# Side-chain replacements in a nanobody designed against a YCII-related protein

The target was a YCII-related domain-containing protein from the Terrabacteria group, and the sequence used may represent a single domain of it. The site was a mostly helical surface bearing hydrophobic, polar and acidic side chains.

Target sequence: MALFAVAITFVEDEERRLKVRPTHREYLQTLLDAGKLHESGPYTDDSGALLIYDAENEAEVKEIVANDPYTAGGVIGDTTIKEWNVVFSRMKG

Starting nanobody (VHH) sequence: QVQLVESGGGLVQAGGSLRLSCAASGSILSKGFTGWYRQAPGKQRELVAAILTSGITMYADSVKGRFTLSRDNAKNTVYLQMNSLKPEDTAVYYCNVFAYGSYWGQGTQVTVSS

Residues were numbered sequentially along each chain, without an antibody numbering scheme. All structures and binding outcomes were computed, and none was measured.

The starting binder placed CDR1 against target Tyr27, Thr30 and Asn67, CDR2 along the stretch from Glu60 to Asn67, and CDR3 near Thr23, Glu26 and Pro69. Each round applied replacements to the best design so far, termed the incumbent.

## Round 1: F98W/S102M

In CDR3, binder Phe98 packed against target Thr23, Glu26, Tyr27 and Pro69, while Ser102 hydrogen-bonded to Glu26. Compared with the starting design, F98W/S102M produced much looser predicted binding and was discarded. The variant could not be placed reliably on the target. Tryptophan may have been too bulky, and methionine lacks serine's hydrogen-bonding hydroxyl, but the two effects were not separable.

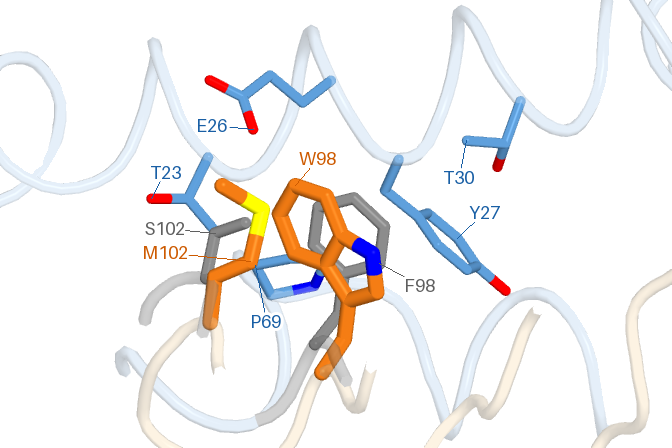
F98W/S102M near target Thr23, Glu26, Tyr27 and Pro69, with old side chains in gray, new ones in orange and target residues in blue. Each close-up shows one of several predicted models, with close polar atoms joined by dashes; some don't hold up in repeat predictions, and the text doesn't count them.

## Round 2: Y100I/G101I

Binder Tyr100, in CDR3, only grazed target Thr23 and Ala72, and Gly101 grazed Thr23. What Y100I/G101I did to predicted binding was improve it, and the variant became the incumbent. Ile100 packed against target Ala72 and Gly73, whereas Ile101 stayed peripheral. A compact aliphatic group plausibly fitted these small residues better than a phenol ring, although Ile101 could also have helped by stiffening the loop.

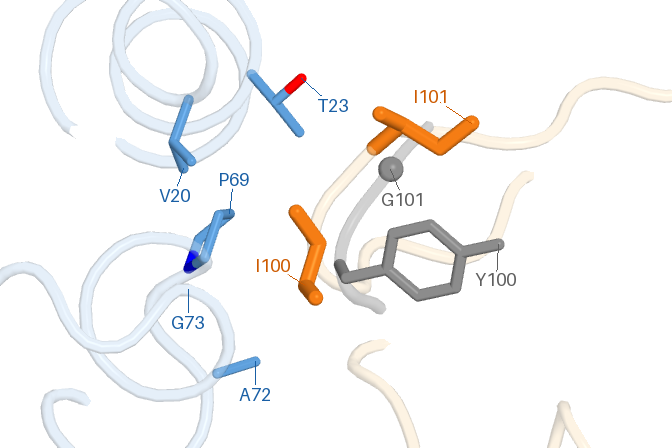
Y100I/G101I near target Thr23, Ala72 and Gly73.

## Round 3: I56R

Binder Ile56, in CDR2, rested against target Glu60. I56R was a predicted improvement on the incumbent and was carried forward. Arginine kept that packing and formed salt bridges with target Glu56 and Glu63, while binder Ser54 gained a hydrogen bond to Glu63. A long, positively charged side chain appeared to complement an acidic cluster whose charge isoleucine had left unpaired.

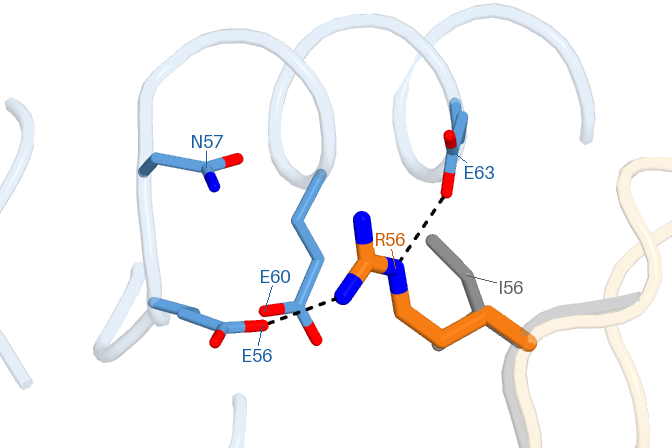
I56R near target Glu56, Glu60 and Glu63.

## Round 4: R56I/I100E

Binder Arg56 engaged the glutamate cluster, while Ile100 lay against target Ala72 and Gly73 and now also made a backbone hydrogen bond to Thr23. The predicted effect of R56I/I100E on binding was negative, so the incumbent stood. The salt bridges and the hydrogen bond from binder Ser54 disappeared. Glu100 touched target Val20 and Gly73 but lost Ala72 and the backbone bond. Removing arginine could explain the decline alone, though a carboxylate on a nonpolar patch may have added to it.

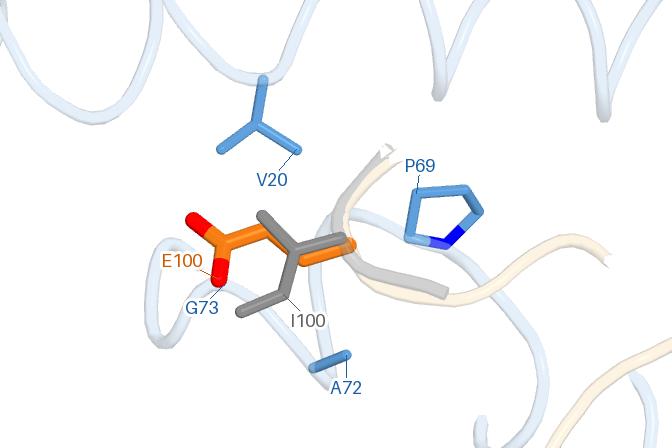
I100E near target Val20, Ala72 and Gly73.

## Round 5: S54N/I101V

Binder Ser54 packed against and hydrogen-bonded to target Glu63, and Ile101 brushed Thr23. Introducing S54N/I101V gave a steep decline in predicted binding, and the pair was dropped. Asn54 touched Glu63 without the hydrogen bond, and Val101 remained marginal. Binder Arg56 lost its Glu63 salt bridge, Leu47 and Met58 lost packing on target Ala34 and Leu31, respectively, and binder Phe33 picked up Leu31. The larger amide may have shifted CDR2, although it was not tested alone.

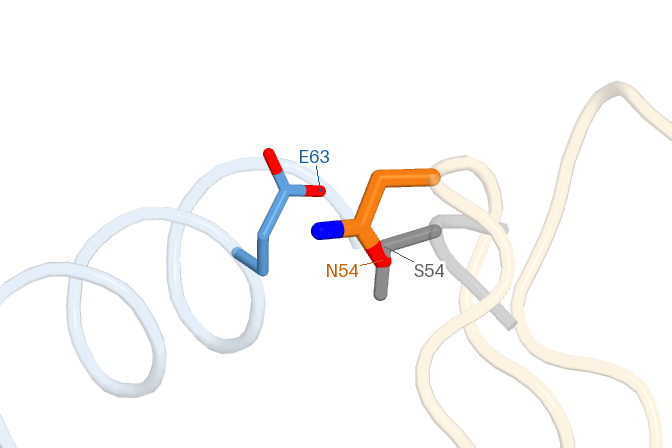
S54N beside target Glu63.

## Round 6: F33M/F98L

Binder Phe33, in CDR1, contacted target Tyr27, Thr30 and Asn67, and Phe98 contacted Thr23, Glu26, Tyr27 and Pro69. F33M/F98L produced tighter predicted binding than the incumbent and replaced it. Met33 kept Tyr27 and Thr30 and exchanged its packing on Asn67 for a backbone hydrogen bond. Leu98 kept all its partners except Pro69. Slimmer side chains may have let the loops settle around target Tyr27, but neither replacement could be credited individually.

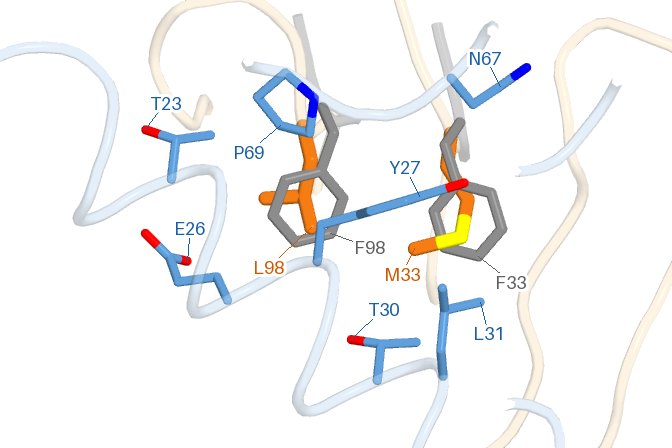
F33M/F98L near target Thr23, Glu26, Tyr27, Thr30 and Asn67.

## Round 7: G32K/L52Y

Binder Gly32, in CDR1, lay just within reach of target Asn67, and Leu52, in CDR2, packed against Glu63, Ile64 and Asn67. What G32K/L52Y did to modelled binding was reduce it sharply, and it was set aside. Lys32 only skimmed Asn67 and Ala72, while Tyr52 left Glu63 to pack against and hydrogen-bond to Glu60. Binder Arg56 lost a Glu60 salt bridge present in the incumbent, and the Met33 backbone bond and Thr53 packing at target Asn67 also vanished. The added bulk probably disturbed more than the new hydrogen bond repaid.

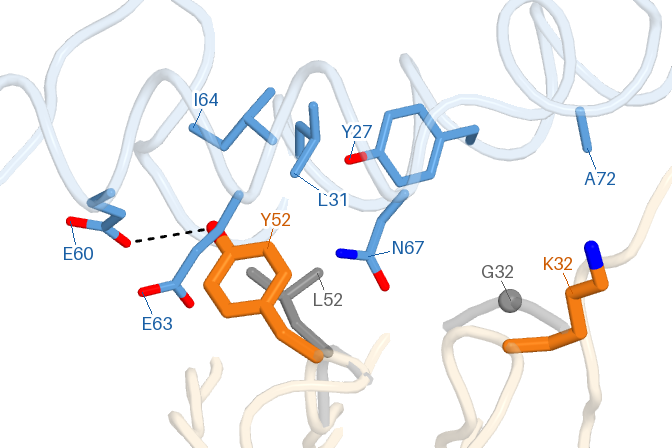
G32K/L52Y near target Glu60, Glu63, Ile64 and Asn67.

## Round 8: L98Y/I100V

Binder Leu98 touched target Thr23, Glu26 and Tyr27, and Ile100 covered Ala72 and Gly73. L98Y/I100V represented essentially no predicted change from the incumbent, which was retained. Tyr98 lost Thr23, while Val100 preserved both the packing and the backbone bond of isoleucine. Valine's similar branched shape seemed sufficient, and a ring at binder position 98 was evidently tolerable in this pairing.

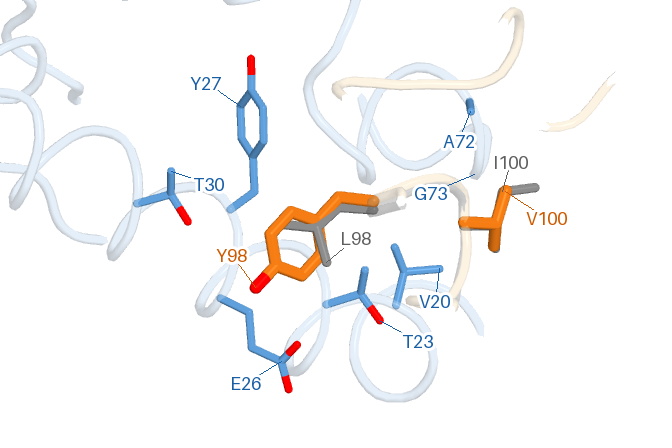
L98Y/I100V near target Thr23, Glu26, Tyr27, Ala72 and Gly73.

## Round 9: T53R

Binder Thr53, in CDR2, packed against target Asn67 and hydrogen-bonded to it through both backbone and side chain. The computed effect of T53R on binding was negative, and threonine was kept. Arg53 retained the packing and backbone bond, but its side chain bonded to the backbone of target Ala66 instead. A short hydroxyl paired with Asn67 was apparently worth more than a bond made by a long, flexible side chain.

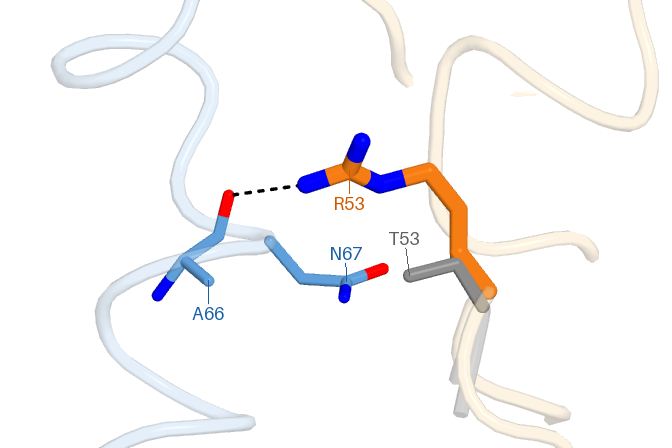
T53R near target Ala66 and Asn67.

## Round 10: A99I/I101L

In CDR3, binder Ala99 made glancing contact with target Thr23 and Pro69, as did Ile101 with Thr23. Introducing A99I/I101L brought no real shift in predicted binding, so the incumbent remained. Ile99 additionally grazed target Ala72, and Leu101 still only brushed Thr23. Both positions seemed too peripheral for these hydrophobic groups to become usefully buried.

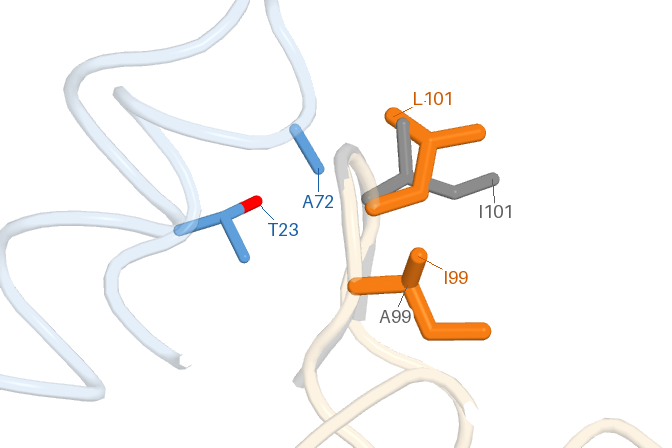
A99I/I101L near target Thr23 and Ala72.

## Round 11: G32N/L98F

Binder Gly32 bordered target Asn67, and Leu98 lay against Thr23, Glu26 and Tyr27. Relative to the incumbent, G32N/L98F produced looser predicted binding and was not adopted. Asn32 added no firm contact, and Phe98 traded Thr23 for Thr30. Binder Met33 gained packing on target Asn67, while Leu52 lost Glu63. Because the similarly sized tyrosine had been tolerated at position 98, the loss of glycine was the likelier cause, though this remained an inference.

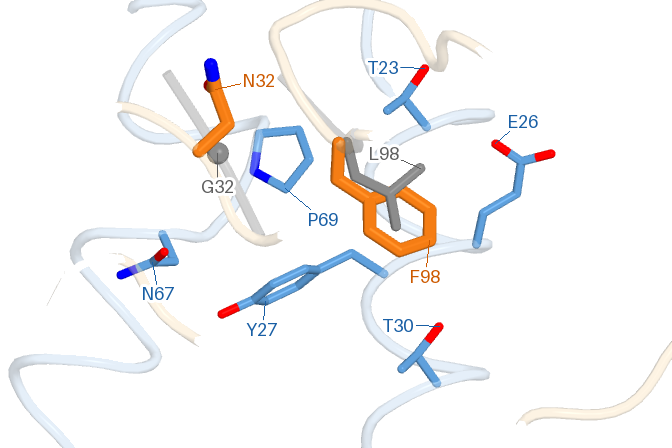
G32N/L98F near target Thr23, Glu26, Tyr27, Thr30 and Asn67.

## Round 12: T53I/R56K

Binder Thr53 hydrogen-bonded to target Asn67, and Arg56 formed salt bridges with Glu56, Glu60 and Glu63. What T53I/R56K did to predicted binding was weaken it, leaving the incumbent in place. Ile53 lacked the side-chain hydrogen bond, and binder Met33 lost its backbone bond to Asn67. Lys56 still paired with target Glu56 and Glu60, but missed Glu63 and approached the like-charged target Lys36. Either the missing hydroxyl or the loss of arginine's broad guanidinium group could have been responsible.

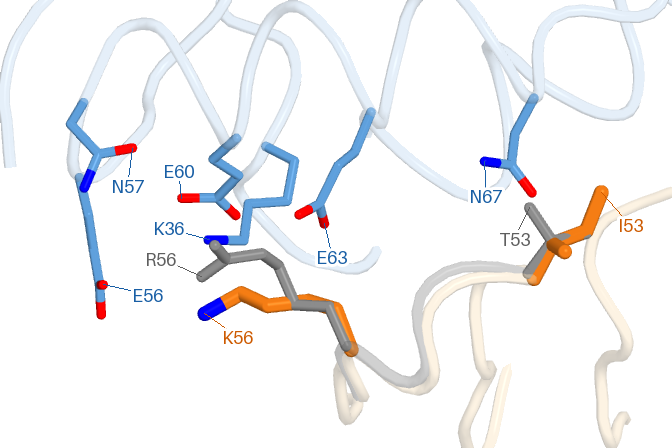
T53I/R56K near target Lys36, Glu56, Glu60, Glu63 and Asn67.

## Round 13: L98T

Binder Leu98 packed along target Thr23, Glu26 and Tyr27. L98T was predicted to bind about as well as the incumbent and did not displace it. Thr98 kept only the Tyr27 contact, suggesting that the rest of leucine's packing contributed little on balance.

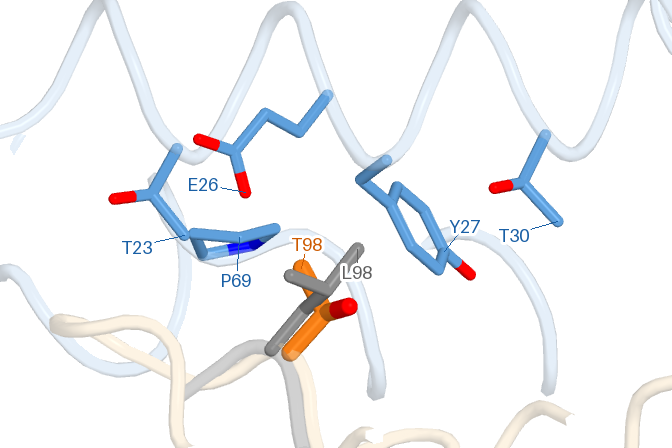
L98T near target Thr23, Glu26 and Tyr27.

## Round 14: G32I

Binder Gly32 had only slight contact with target Asn67. The modelled effect of G32I on binding was negative, and glycine was retained. Ile32 found no persistent partner. Neighboring Met33 lost its backbone bond to Asn67, although binder Leu98 gained packing on target Pro69. This single replacement suggested that glycine mattered for the shape of CDR1, perhaps by allowing a backbone conformation unfavorable to other residues.

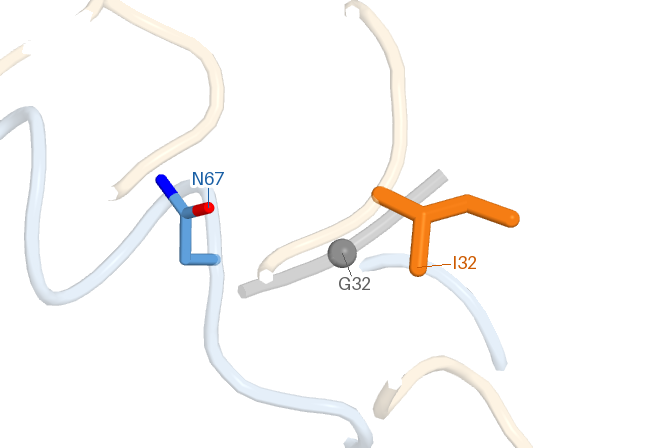
G32I beside target Asn67.

## Round 15: G32K/I101L

Binder Gly32 and Ile101 sat at the fringes of the interface, near target Asn67 and Thr23, respectively. Introducing G32K/I101L caused a large decline in predicted binding, and the variant was rejected. No dependable binding arrangement emerged, so its contacts could not be assessed. Leu101 had been tolerated in round 10, whereas every variant lacking Gly32 had fared worse, which pointed to the lysine.

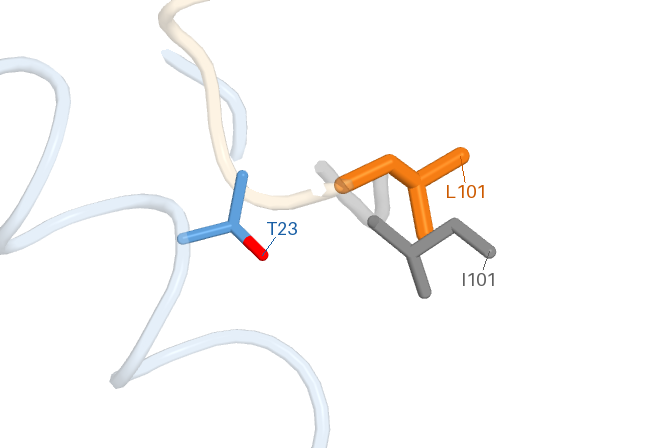
I101L near target Thr23, with the variant laid onto the incumbent's pose.

## Round 16: I100Y/S102N

Binder Ile100 packed against target Ala72 and Gly73 with a backbone bond to Thr23, and Ser102 hydrogen-bonded to Glu26. I100Y/S102N was a predicted regression from the incumbent and was discarded. Asn102 preserved the Glu26 bond, but Tyr100 kept only Ala72, and binder Leu98 also lost Thr23. Consistent with round 2, the ring probably fitted this patch poorly, although a cost from asparagine was not excluded.

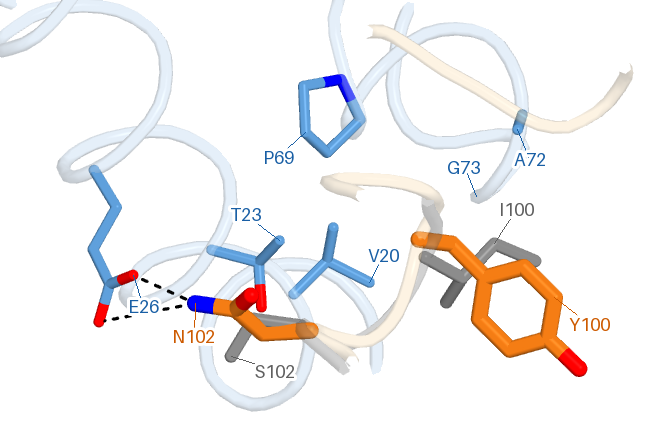
I100Y/S102N near target Thr23, Glu26, Ala72 and Gly73.

## Round 17: N96G/L98Q

In CDR3, binder Asn96 grazed target Glu26, while Leu98 contacted Thr23, Glu26 and Tyr27. The predicted effect of N96G/L98Q on binding was roughly neutral, so the incumbent stood. Gly96 made no lasting contact, and Gln98 kept Thr23 and Glu26 but released Tyr27. This partly polar surface appeared to accept a polar side chain about as readily as leucine.

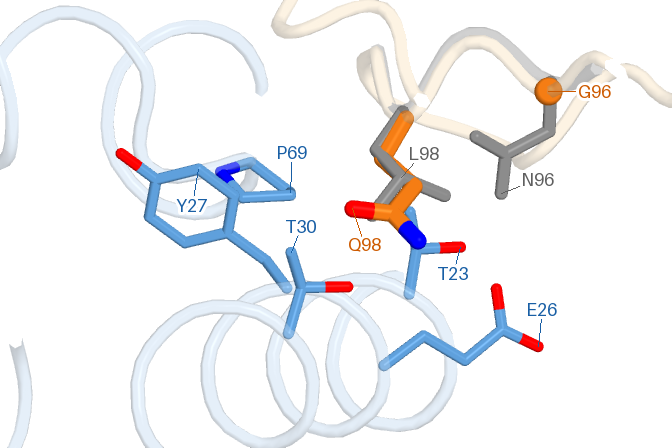
N96G/L98Q near target Thr23, Glu26 and Tyr27.

## Round 18: S54Y/I100V

Binder Ser54 hydrogen-bonded to target Glu63, and Ile100 engaged Thr23, Ala72 and Gly73. Introducing S54Y/I100V lowered predicted binding, and the pair was not kept. Tyr54 packed against target Glu63 and Ala66 but made no hydrogen bond, while Val100 again reproduced isoleucine's contacts. Given valine's apparent tolerance in round 8, the loss of serine's well-placed hydroxyl was the more plausible cause.

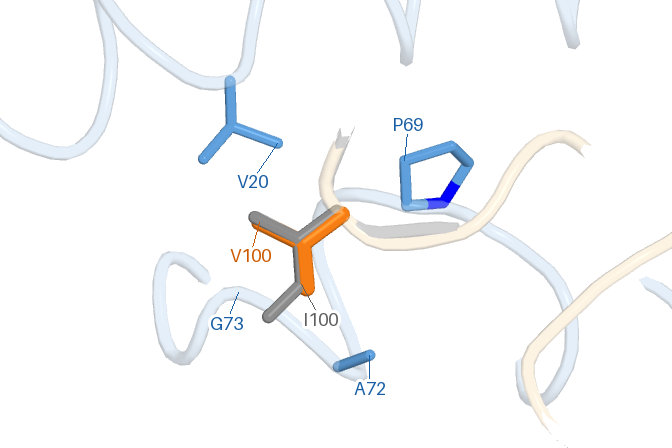
I100V near target Val20, Ala72 and Gly73.

## Best design and the target's preferences

The best design was the incumbent established in round 6, carrying F33M/I56R/F98L/Y100I/G101I. It was predicted to bind far better than the starting nanobody, with a confidently modelled interface.

Final sequence: QVQLVESGGGLVQAGGSLRLSCAASGSILSKGMTGWYRQAPGKQRELVAAILTSGRTMYADSVKGRFTLSRDNAKNTVYLQMNSLKPEDTAVYYCNVLAIISYWGQGTQVTVSS

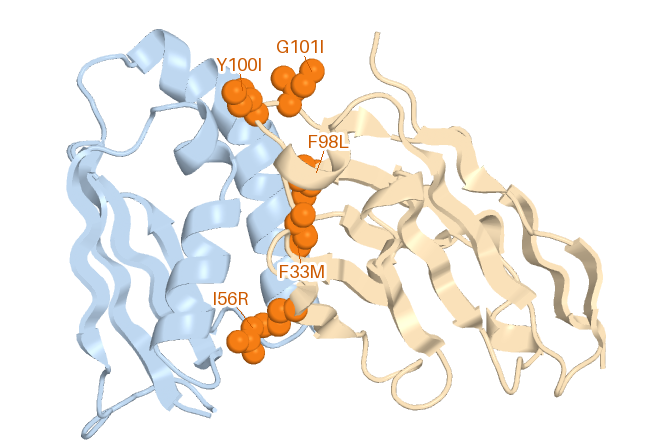
The final complex, with the target in pale blue, the binder in pale orange and side chains differing from the start as orange spheres.

The predictions favored a CDR2 matched to the target's polar groups. Binder Arg56, the only gain isolated by a single replacement, spanned target Glu56, Glu60 and Glu63. Small hydroxyl side chains suited binder positions 53 and 54, facing target Asn67 and Glu63, with Leu52 packed alongside against Ile64.

In CDR1, the predictions favored Gly32 followed by Met33, which lay against target Tyr27 and Thr30, although methionine was introduced only together with Leu98. In CDR3, they favored isoleucine, or probably valine, at position 100 over target Ala72 and Gly73, and plausibly a hydrogen-bond donor at position 102 for Glu26. Position 98 accepted varied side chains, and positions 96, 99 and 101 made little direct contact. Binder Tyr37, Leu47 and Met58 contacted the target between Thr30 and Lys36 but were never varied.

The predictions argued against replacing binder Gly32, Thr53 or Arg56, or enlarging Ser54. With less certainty, since each came in a pair, they also disfavored tyrosine at position 52, tryptophan at 98, methionine at 102, and tyrosine or glutamate at 100.